Student: A phenylalanine sits on a helix of this hemerythrin-like domain-containing protein from Zoogloea, right where a nanobody is modelled to dock. Here are both chains, each numbered sequentially.

Target: MPRHSATLPSAPAPGRPLRQSCLNMLTGYSRQRLLRLIDSLLTAERPPTRSTLSEMMSEFFEHAIVHFEAEDAWLSEIGYPDASHHSSEHRSLVETFSDVCFLIMESHESPWHAFLDRICIPLYRHLTEEDRKVISFLEARHIA

Starting nanobody: EVQLVESGGGLVQAGGSLRLSCVASGIKSIISARAWYRQPPGNERDWVATIIFNRIRYADSVKGRFTVSRDNAKNTLYLQMNSLEPEDTATYYCWDLFNDIWGQGTLVTVSS

Structure prediction before any mutation:
Amino acid sequence: MPRHSATLPSAPAPGRPLRQSCLNMLTGYSRQRLLRLIDSLLTAERPPTRSTLSEMMSEFFEHAIVHFEAEDAWLSEIGYPDASHHSSEHRSLVETFSDVCFLIMESHESPWHAFLDRICIPLYRHLTEEDRKVISFLEARHIA
Amino acid sequence: EVQLVESGGGLVQAGGSLRLSCVASGIKSIISARAWYRQPPGNERDWVATIIFNRIRYADSVKGRFTVSRDNAKNTLYLQMNSLEPEDTATYYCWDLFNDIWGQGTLVTVSS
């Protein structure tokens, strides 16, 4: 299977220091674990076995659920205006995850490309691009 | 170690009902992706139903008659079987996707 060579977004541009609560959310264990798992998969030279993929998907989703629940609660507390849209992206990702799990249970073929294209890449974009929007909101309001 | 144990099978008259249980032990993940399969005498295993989180899918042959439910506190998956027919006679197995394990099976016999 081909290696994905997607370029990860760079660190945010220099600016005002982030508040500690924002830094805690961006550096949370589950979020960081998800990013490390995605990077590992994007740099892999060959697809994992079906059994290994199933184990990775279980860990991946467990951390996604923990992160999404914490983030939804936090965005509500800080009054983030697009919290509803952000939460709907979480629901869409969870639904897509279950679709890929059904494919694994129904097929003898490895759904490696579906996992990468439908889950890993969209989740990576969500974790980085939506987080950039939240950071901009906090900086504009001078929240510490 | 991860184990699945099915129970609730038995002999039932056509048109009757049974409720099967699949109790899991040793599973550490908060994610549940499990399925029911059945093996009629002398035949291969057939898919019956799958539950992944809150989403459930059924084989056409059982849709409307069988219902899957879950009790997370007891780590138990249920299969409620109504309007049973003789062709539902089989050994019913529980399968866990993420651990790739099967239970020992529980026999259901539907008499006419």
């Amino acid at each position: 299977m081909p290696r994905h060579s997607a370029t990860l977004p760079s660190a945010p541009a220099p600016g005002r220091p982030l508040r500690q609560s924002c830094l805690n959310m961006l550096t949370g264990y589950s979020r960081q674990r998800l990013l490390r798992l995605i990077d590992s998969l994007l740099t892999a030279e060959r697809p994992p076995t079906r059994s290994t993929l199933s184990e990775m998907m279980s860990e991946f989703f467990e951390h996604a659920i923990v992160h999404f629940e914490a983030e939804d609660a936090w965005l509500s507390e800080i009054g983030y205006p697009d919290a509803s849209h952000h939460s709907s992206e979480h629901r869409s990702l969870v639904e897509t995850f279950s679709d890929v799990c059904f494919l694994i249970m129904e097929s003898h073929e490895s759904p490696w490309h579906a996992f990468l294209d439908r889950i890993c890449i969209p989740l990576y974009r969500h974790l980085t691009e939506e987080d950039r929007k939240v950071i901009s909101f906090l900086e504009a309001r001078h929240i510490a | 170690e991860v184990q699945l144990v099915e129970s609730g099978g038995g002999l039932v008259q056509a048109g009757g009902s049974l409720r099967l249980s699949c109790v899991a032990s040793g599973i550490k993940s908060i994610i549940s992706a499990r399925a029911w399969y059945r093996q009629p005498p002398g035949n291969e295993r057939d898919w019956v139903a799958t539950i992944i989180f809150n989403r459930i899918r059924y084989a056409d042959s059982v849709k409307g008659r069988f219902t899957v439910s879950r009790d997370n506190a007891k780590n138990t998956l249920y299969l409620q079987m109504n309007s049973l027919e003789p062709e539902d006679t089989a050994t019913y197995y529980c399968w866990d996707l993420f651990n790739d394990i099967w239970g020992q099976g529980t026999l259901v016999t539907v008499s006419s």

Tutor: That is the target's F102, contacted by the binder's CDR2. Every structure and binding effect we discuss is computed, not measured.

Student: In the binder's CDR3, L97 rests against target C101, I104 and M105. Does L97F weaken or strengthen the predicted association?

Tutor: Weakens it, so the starting sequence remains the working design. No reliable pose emerges; the larger ring may fit poorly in this version of the interface.

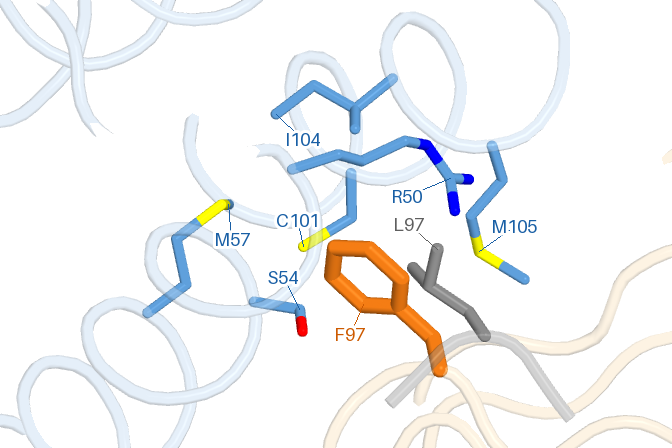
L97F near target C101, I104 and M105, with the old side chain gray, the new one orange and target residues blue. The close-ups each come from a single predicted structure, whose polar contacts are dashed; some don't hold up in repeat predictions, and the text doesn't count them.

Student: Binder R57 in CDR2 touches target F102 and forms a salt bridge with E106. Would R57K change predicted binding?

Tutor: Yes, it is weaker, and the placement is uncertain. Lysine keeps the charge, so perhaps arginine's reach or flat tip matters with these neighbors.

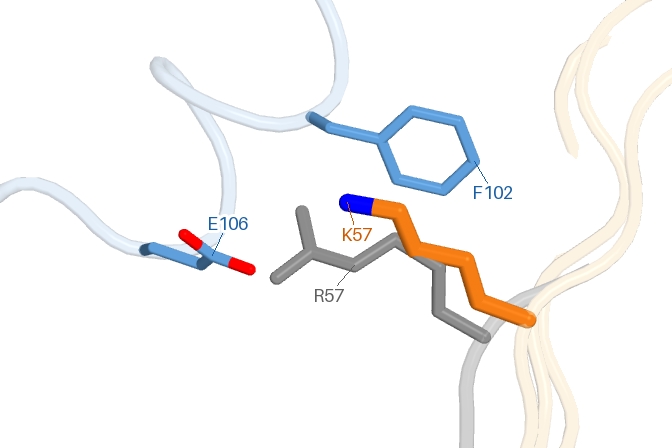
R57K beside target F102 and E106.

Student: Binder F98 in CDR3 lies against target M57, S58 and C101. Does F98L help or hurt?

Tutor: It hurts predicted binding, leaving no dependable pose. Leucine probably covers that patch less fully than a ring.

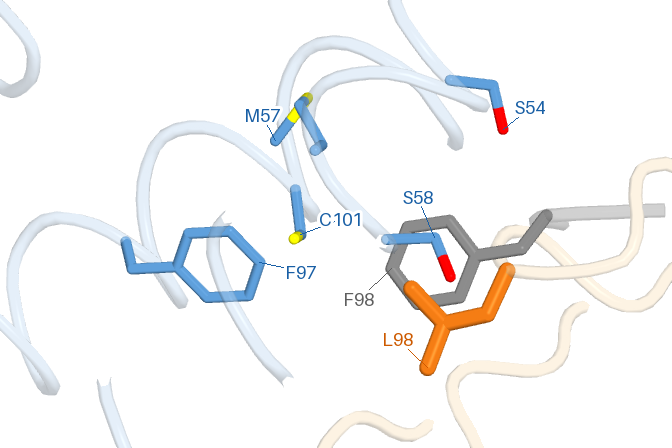
F98L near target M57, S58 and C101.

Student: Binder N54 in CDR2 has no consistent target contact. Does N54R weaken or strengthen the association?

Tutor: It strengthens it in the prediction and is carried forward. The arginine only grazes target E69, though opposite charges may attract. Binder I30 and F53 gain target I65, and F53 gains V94 while leaving target F97 and S98. Binder R55 loses its hydrogen bond to S98.

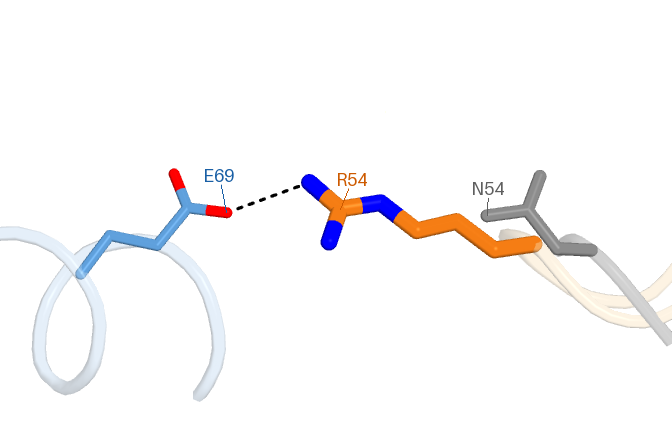
N54R beside target E69.

Student: Would R54L, replacing that arginine at the edge of target E69, make the binder behave differently?

Tutor: Yes, it is predicted to bind far more weakly, with no settled pose. This acidic rim may suit polar residues, especially positive ones, better than leucine.

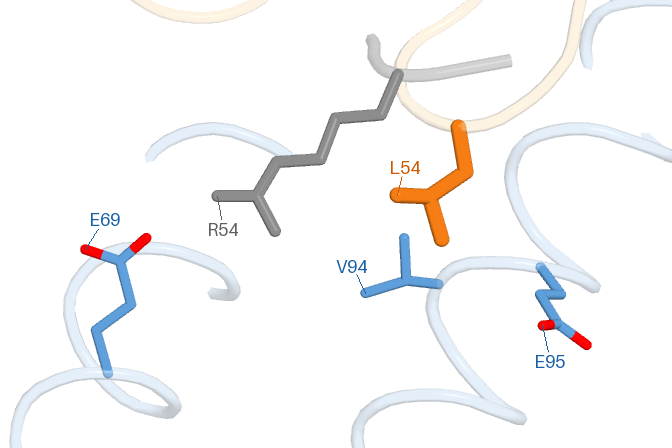
R54L near target E69, V94 and E95.

Student: Next come S29G and I31T in CDR1, with L97A. Binder S29 hydrogen-bonds to target E62, I31 touches F61, E62 and I65, and L97 meets C101, I104 and M105. Help or hurt?

Tutor: They hurt predicted binding badly, and the pose is unresolved. Losing a hydroxyl and nonpolar surface could both matter, but their effects can't be separated.

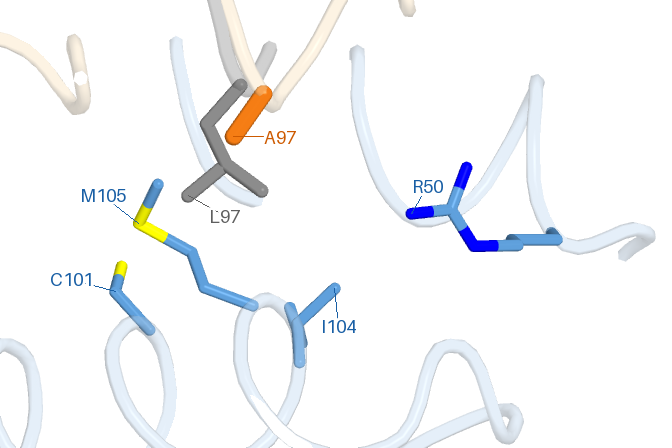
L97A laid onto the earlier design's pose, near target C101, I104 and M105.

Student: Binder F53 contacts target F61, I65 and V94, R57 meets F102 and E106, and N99 in CDR3 has no steady partner. Do F53Y, R57Y and N99R weaken or strengthen the association?

Tutor: They strengthen it, as computed, and all join the working design. Y53 keeps the same partners. Y57 retains F102 and trades the salt bridge for hydrogen bonds to target D99 and the S98 backbone, while R99 remains unpaired. Binder W47 gains F102 and the I52 backbone bonds to S98, but R55 loses F102 and the target's E95 backbone. The new hydrogen bonds may help, though no mutation is isolated.

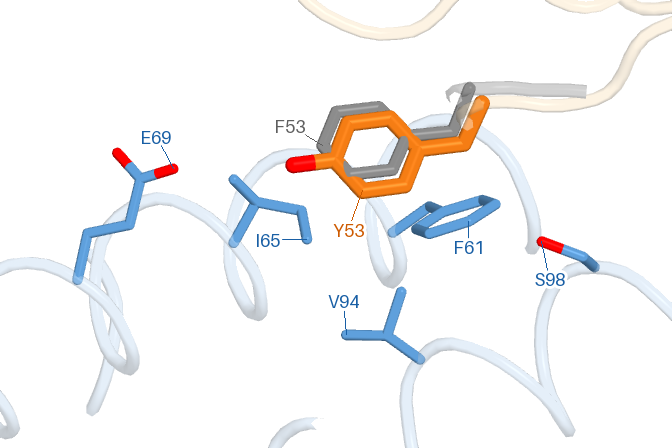
F53Y near target F61, I65 and V94.

Student: Binder I52 in CDR2 has that backbone bond and sits against target S98, C101 and F102. Would I52L bind any differently?

Tutor: Yes, far more weakly in the model. Leucine touches the same residues but loses the bond. The size is unchanged, so I suspect the position prefers branching close to the backbone.

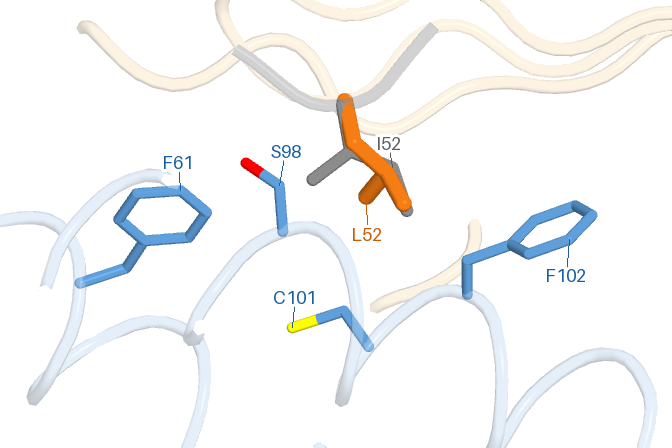
I52L near target S98, C101 and F102.

Student: Binder I30 touches target I65, I31 meets F61, E62 and I65, and Y53 meets F61, I65 and V94. Do I30L, I31Y and Y53E help or hurt?

Tutor: They hurt predicted binding greatly, and no trustworthy pose remains. A charge on a nonpolar patch or crowding at 31 could be responsible.

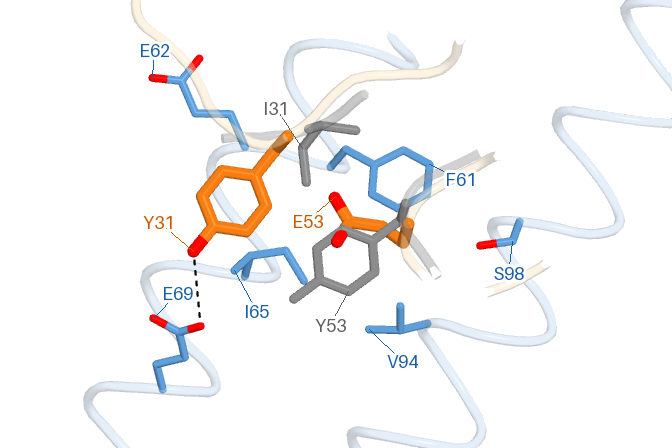
Y53E and I31Y near target F61, E62, I65 and V94.

Student: Take S29G, I31V and Y53M. Binder S29 bonds to target E62, while I31 and Y53 share F61 and I65. Weaker or stronger?

Tutor: Much weaker in the prediction, with an uncertain placement. Losing the serine's bond or the aromatic ring may matter, but this candidate can't convict any one mutation.

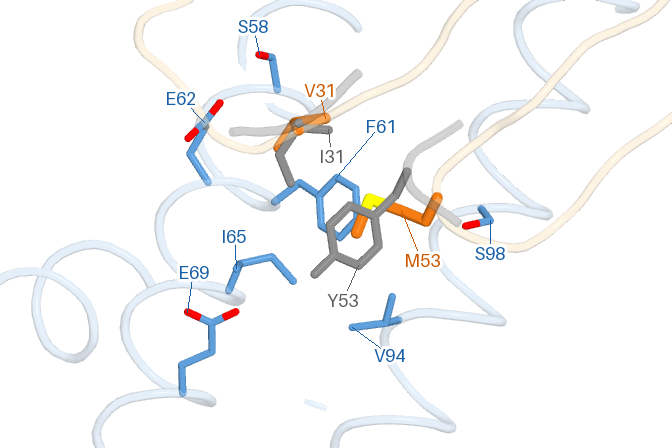
Y53M and I31V near target F61, E62, I65 and V94.

Student: Binder I31 still meets target F61, E62 and I65. R55 touches S98 and pairs with D99, and L97 contacts C101 and M105. Would I31F, R55N and L97P change binding?

Tutor: Yes, it is expected to be far weaker, with no clear pose. Added bulk, a lost charge pair and a proline constraining CDR3 are all plausible causes.

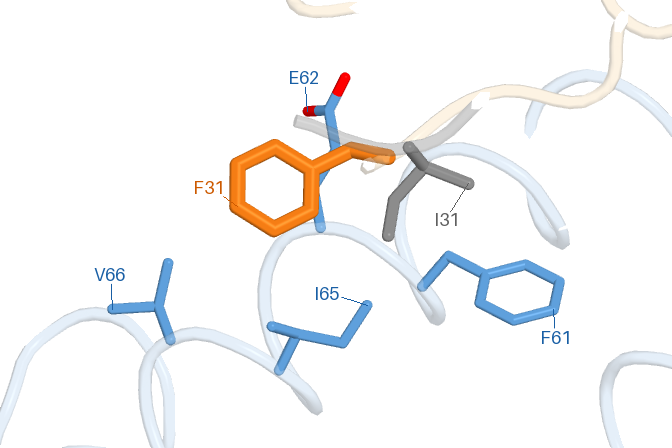
I31F near target F61, E62 and I65.

Student: Binder I30 in CDR1 leans on target I65. Does I30R help or hurt?

Tutor: Neither; predicted binding is about the same, and I30 stays. Arginine forms a salt bridge with target E69, which may merely offset the lost nonpolar contact.

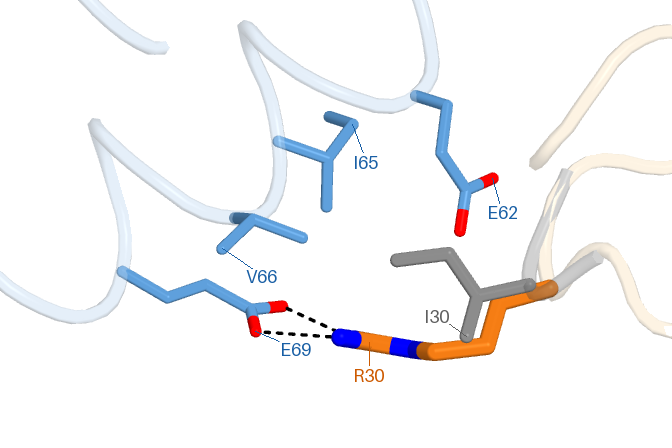
I30R near target I65 and E69.

Student: Binder I52 contacts target S98, C101 and F102, Y57 meets S98, D99 and F102, and W95 in CDR3 touches M105. Do I52S, Y57F and W95D weaken or strengthen the association?

Tutor: They weaken it sharply in the model, which finds no firm pose. Polar residues replace nonpolar ones and the tyrosine hydroxyl disappears; any of these could contribute.

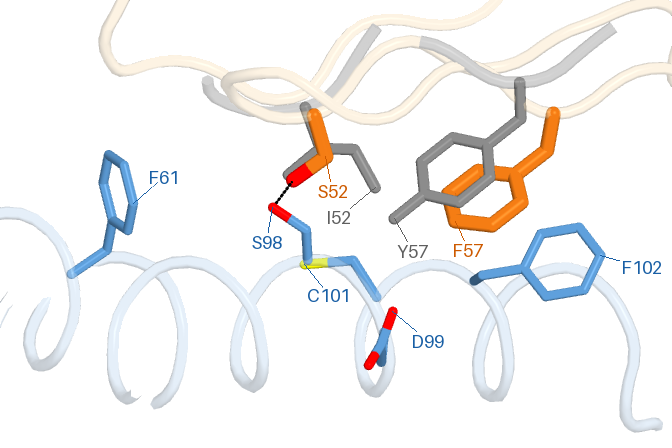
I52S and Y57F near target S98, D99, C101 and F102.

Student: Would S29P, Y53K and Y57L bind differently? The old side chains meet target E62, the F61 patch, and S98, D99 and F102, respectively.

Tutor: Yes, far more weakly by prediction, and the docking is unresolved. Removing rings and hydrogen-bonding groups together probably costs too much.

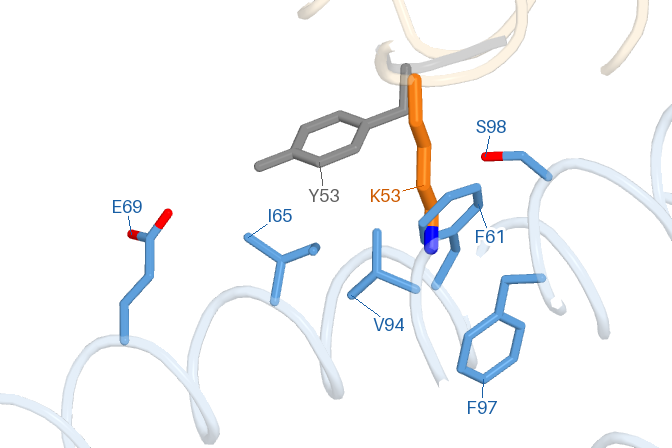
Y53K laid onto the earlier design's pose, near target F61, I65 and V94.

Student: Now I52V, Y57K and L97F. Binder I52 and Y57 both touch target S98 and F102, and L97 meets C101 and M105. Help or hurt?

Tutor: They help predicted binding, and all are kept. V52 touches S98, C101 and F102 without the backbone bond, so losing that bond hardly explains I52L by itself. K57 contacts F102 and pairs with E106, and binder F97 meets target S54, I104 and M105. Binder R55 regains F102 as W47 leaves it.

Student: Yet lysine at 57 and phenylalanine at 97 each fare worse in the starting design.

Tutor: Their effects evidently depend on context. The smaller valine might let the interface settle differently, but other positions have changed too.

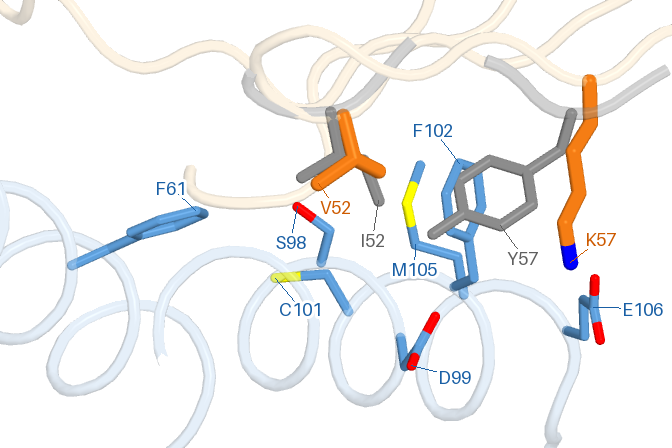
I52V and Y57K near target S98, C101, F102 and E106.

Student: Binder I31 touches target F61, E62 and I65. Does I31V alone weaken or strengthen the association?

Tutor: It strengthens the computed association and enters the working design. Valine keeps only F61, so the contacts don't explain the gain; it may ease crowding. Its earlier poor showing could reflect the accompanying mutations.

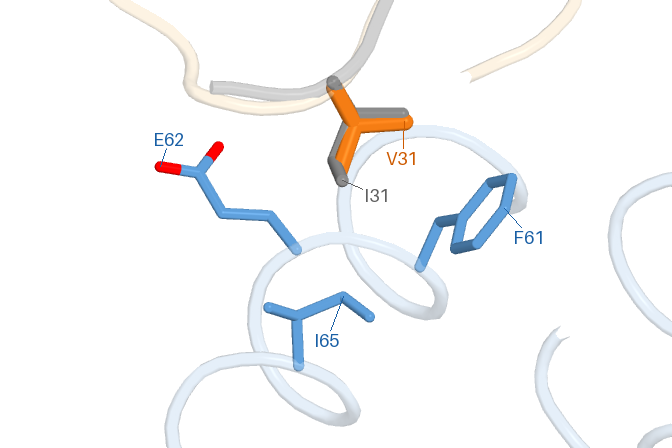
I31V near target F61, E62 and I65.

Student: Binder V52 sits against target S98, C101 and F102. Would V52E bind any differently?

Tutor: Yes, it is modelled as far weaker, without a credible pose. Burying a carboxylate against this largely nonpolar surface is likely costly.

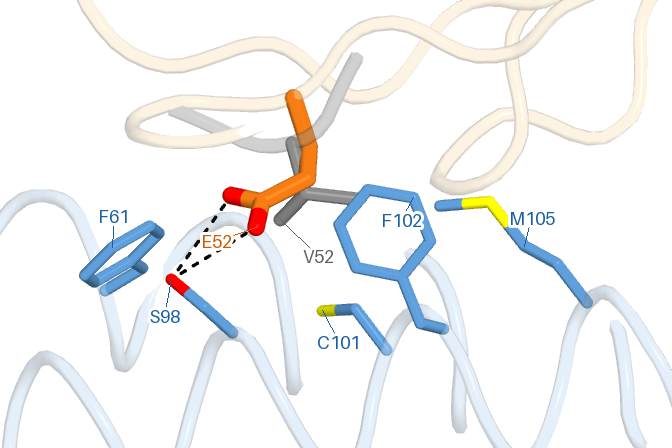
V52E near target S98, C101 and F102.

Student: Binder R34 in CDR1 just brushes target M105, V52 meets S98, C101 and F102, and Y53 meets F61, I65 and V94. Do R34K, V52T and Y53W help or hurt?

Tutor: They hurt predicted binding severely, leaving the placement uncertain. Threonine adds polarity and tryptophan adds bulk, but neither is tested apart from the rest.

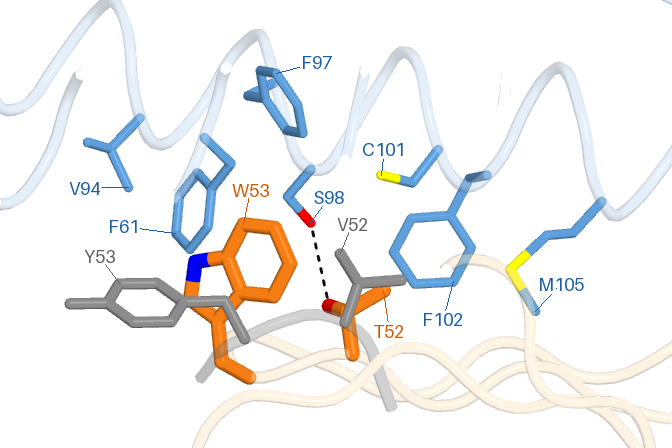
Y53W and V52T near target F61, V94, C101 and F102.

Student: Which design is best overall?

Tutor: The one carrying I31V, I52V, F53Y, N54R, R57K, L97F and N99R. It is predicted to bind far better than the start, with a confidently modelled interface.

Final nanobody: EVQLVESGGGLVQAGGSLRLSCVASGIKSIVSARAWYRQPPGNERDWVATIVYRRIKYADSVKGRFTVSRDNAKNTLYLQMNSLEPEDTATYYCWDFFRDIWGQGTLVTVSS

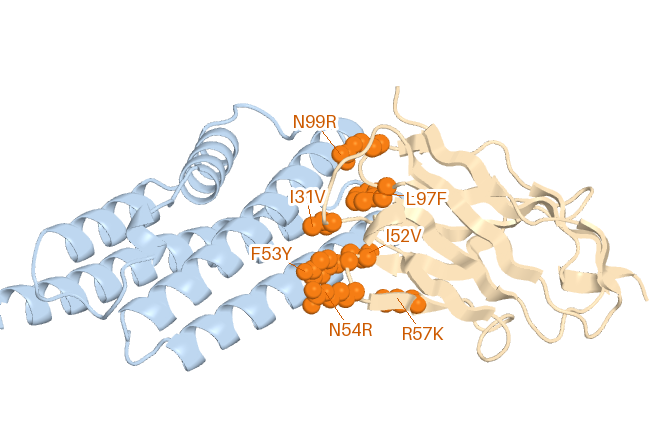
The final complex, with the target pale blue, the binder pale orange and side chains differing from the start as orange spheres.

Student: So what does this target want from a binder?

Tutor: The predictions favor nonpolar coverage of its helices. At binder position 52, that means valine or isoleucine against target C101 and F102. Valine suits 31, and phenylalanine or tyrosine suits 53, both against target F61. In CDR3, binder W95 and F97 cover M105, while F98 covers M57 and C101.

Around that core, they favor polar partners for the target's acidic residues: binder S29 for E62, R54 near E69, R55 for E95 and D99, and K57 for E106. Binder R99 ends up hydrogen-bonded to target S58, though its contribution is never isolated, and position 30 tolerates arginine.

They disfavor leucine at 52, 54 or 98, and glutamate at 52. Large rings at 31 and nonaromatic residues at 53 also look unpromising, although that evidence comes only from combined mutations. The choices at 57 and 97 need judging alongside the rest of the interface.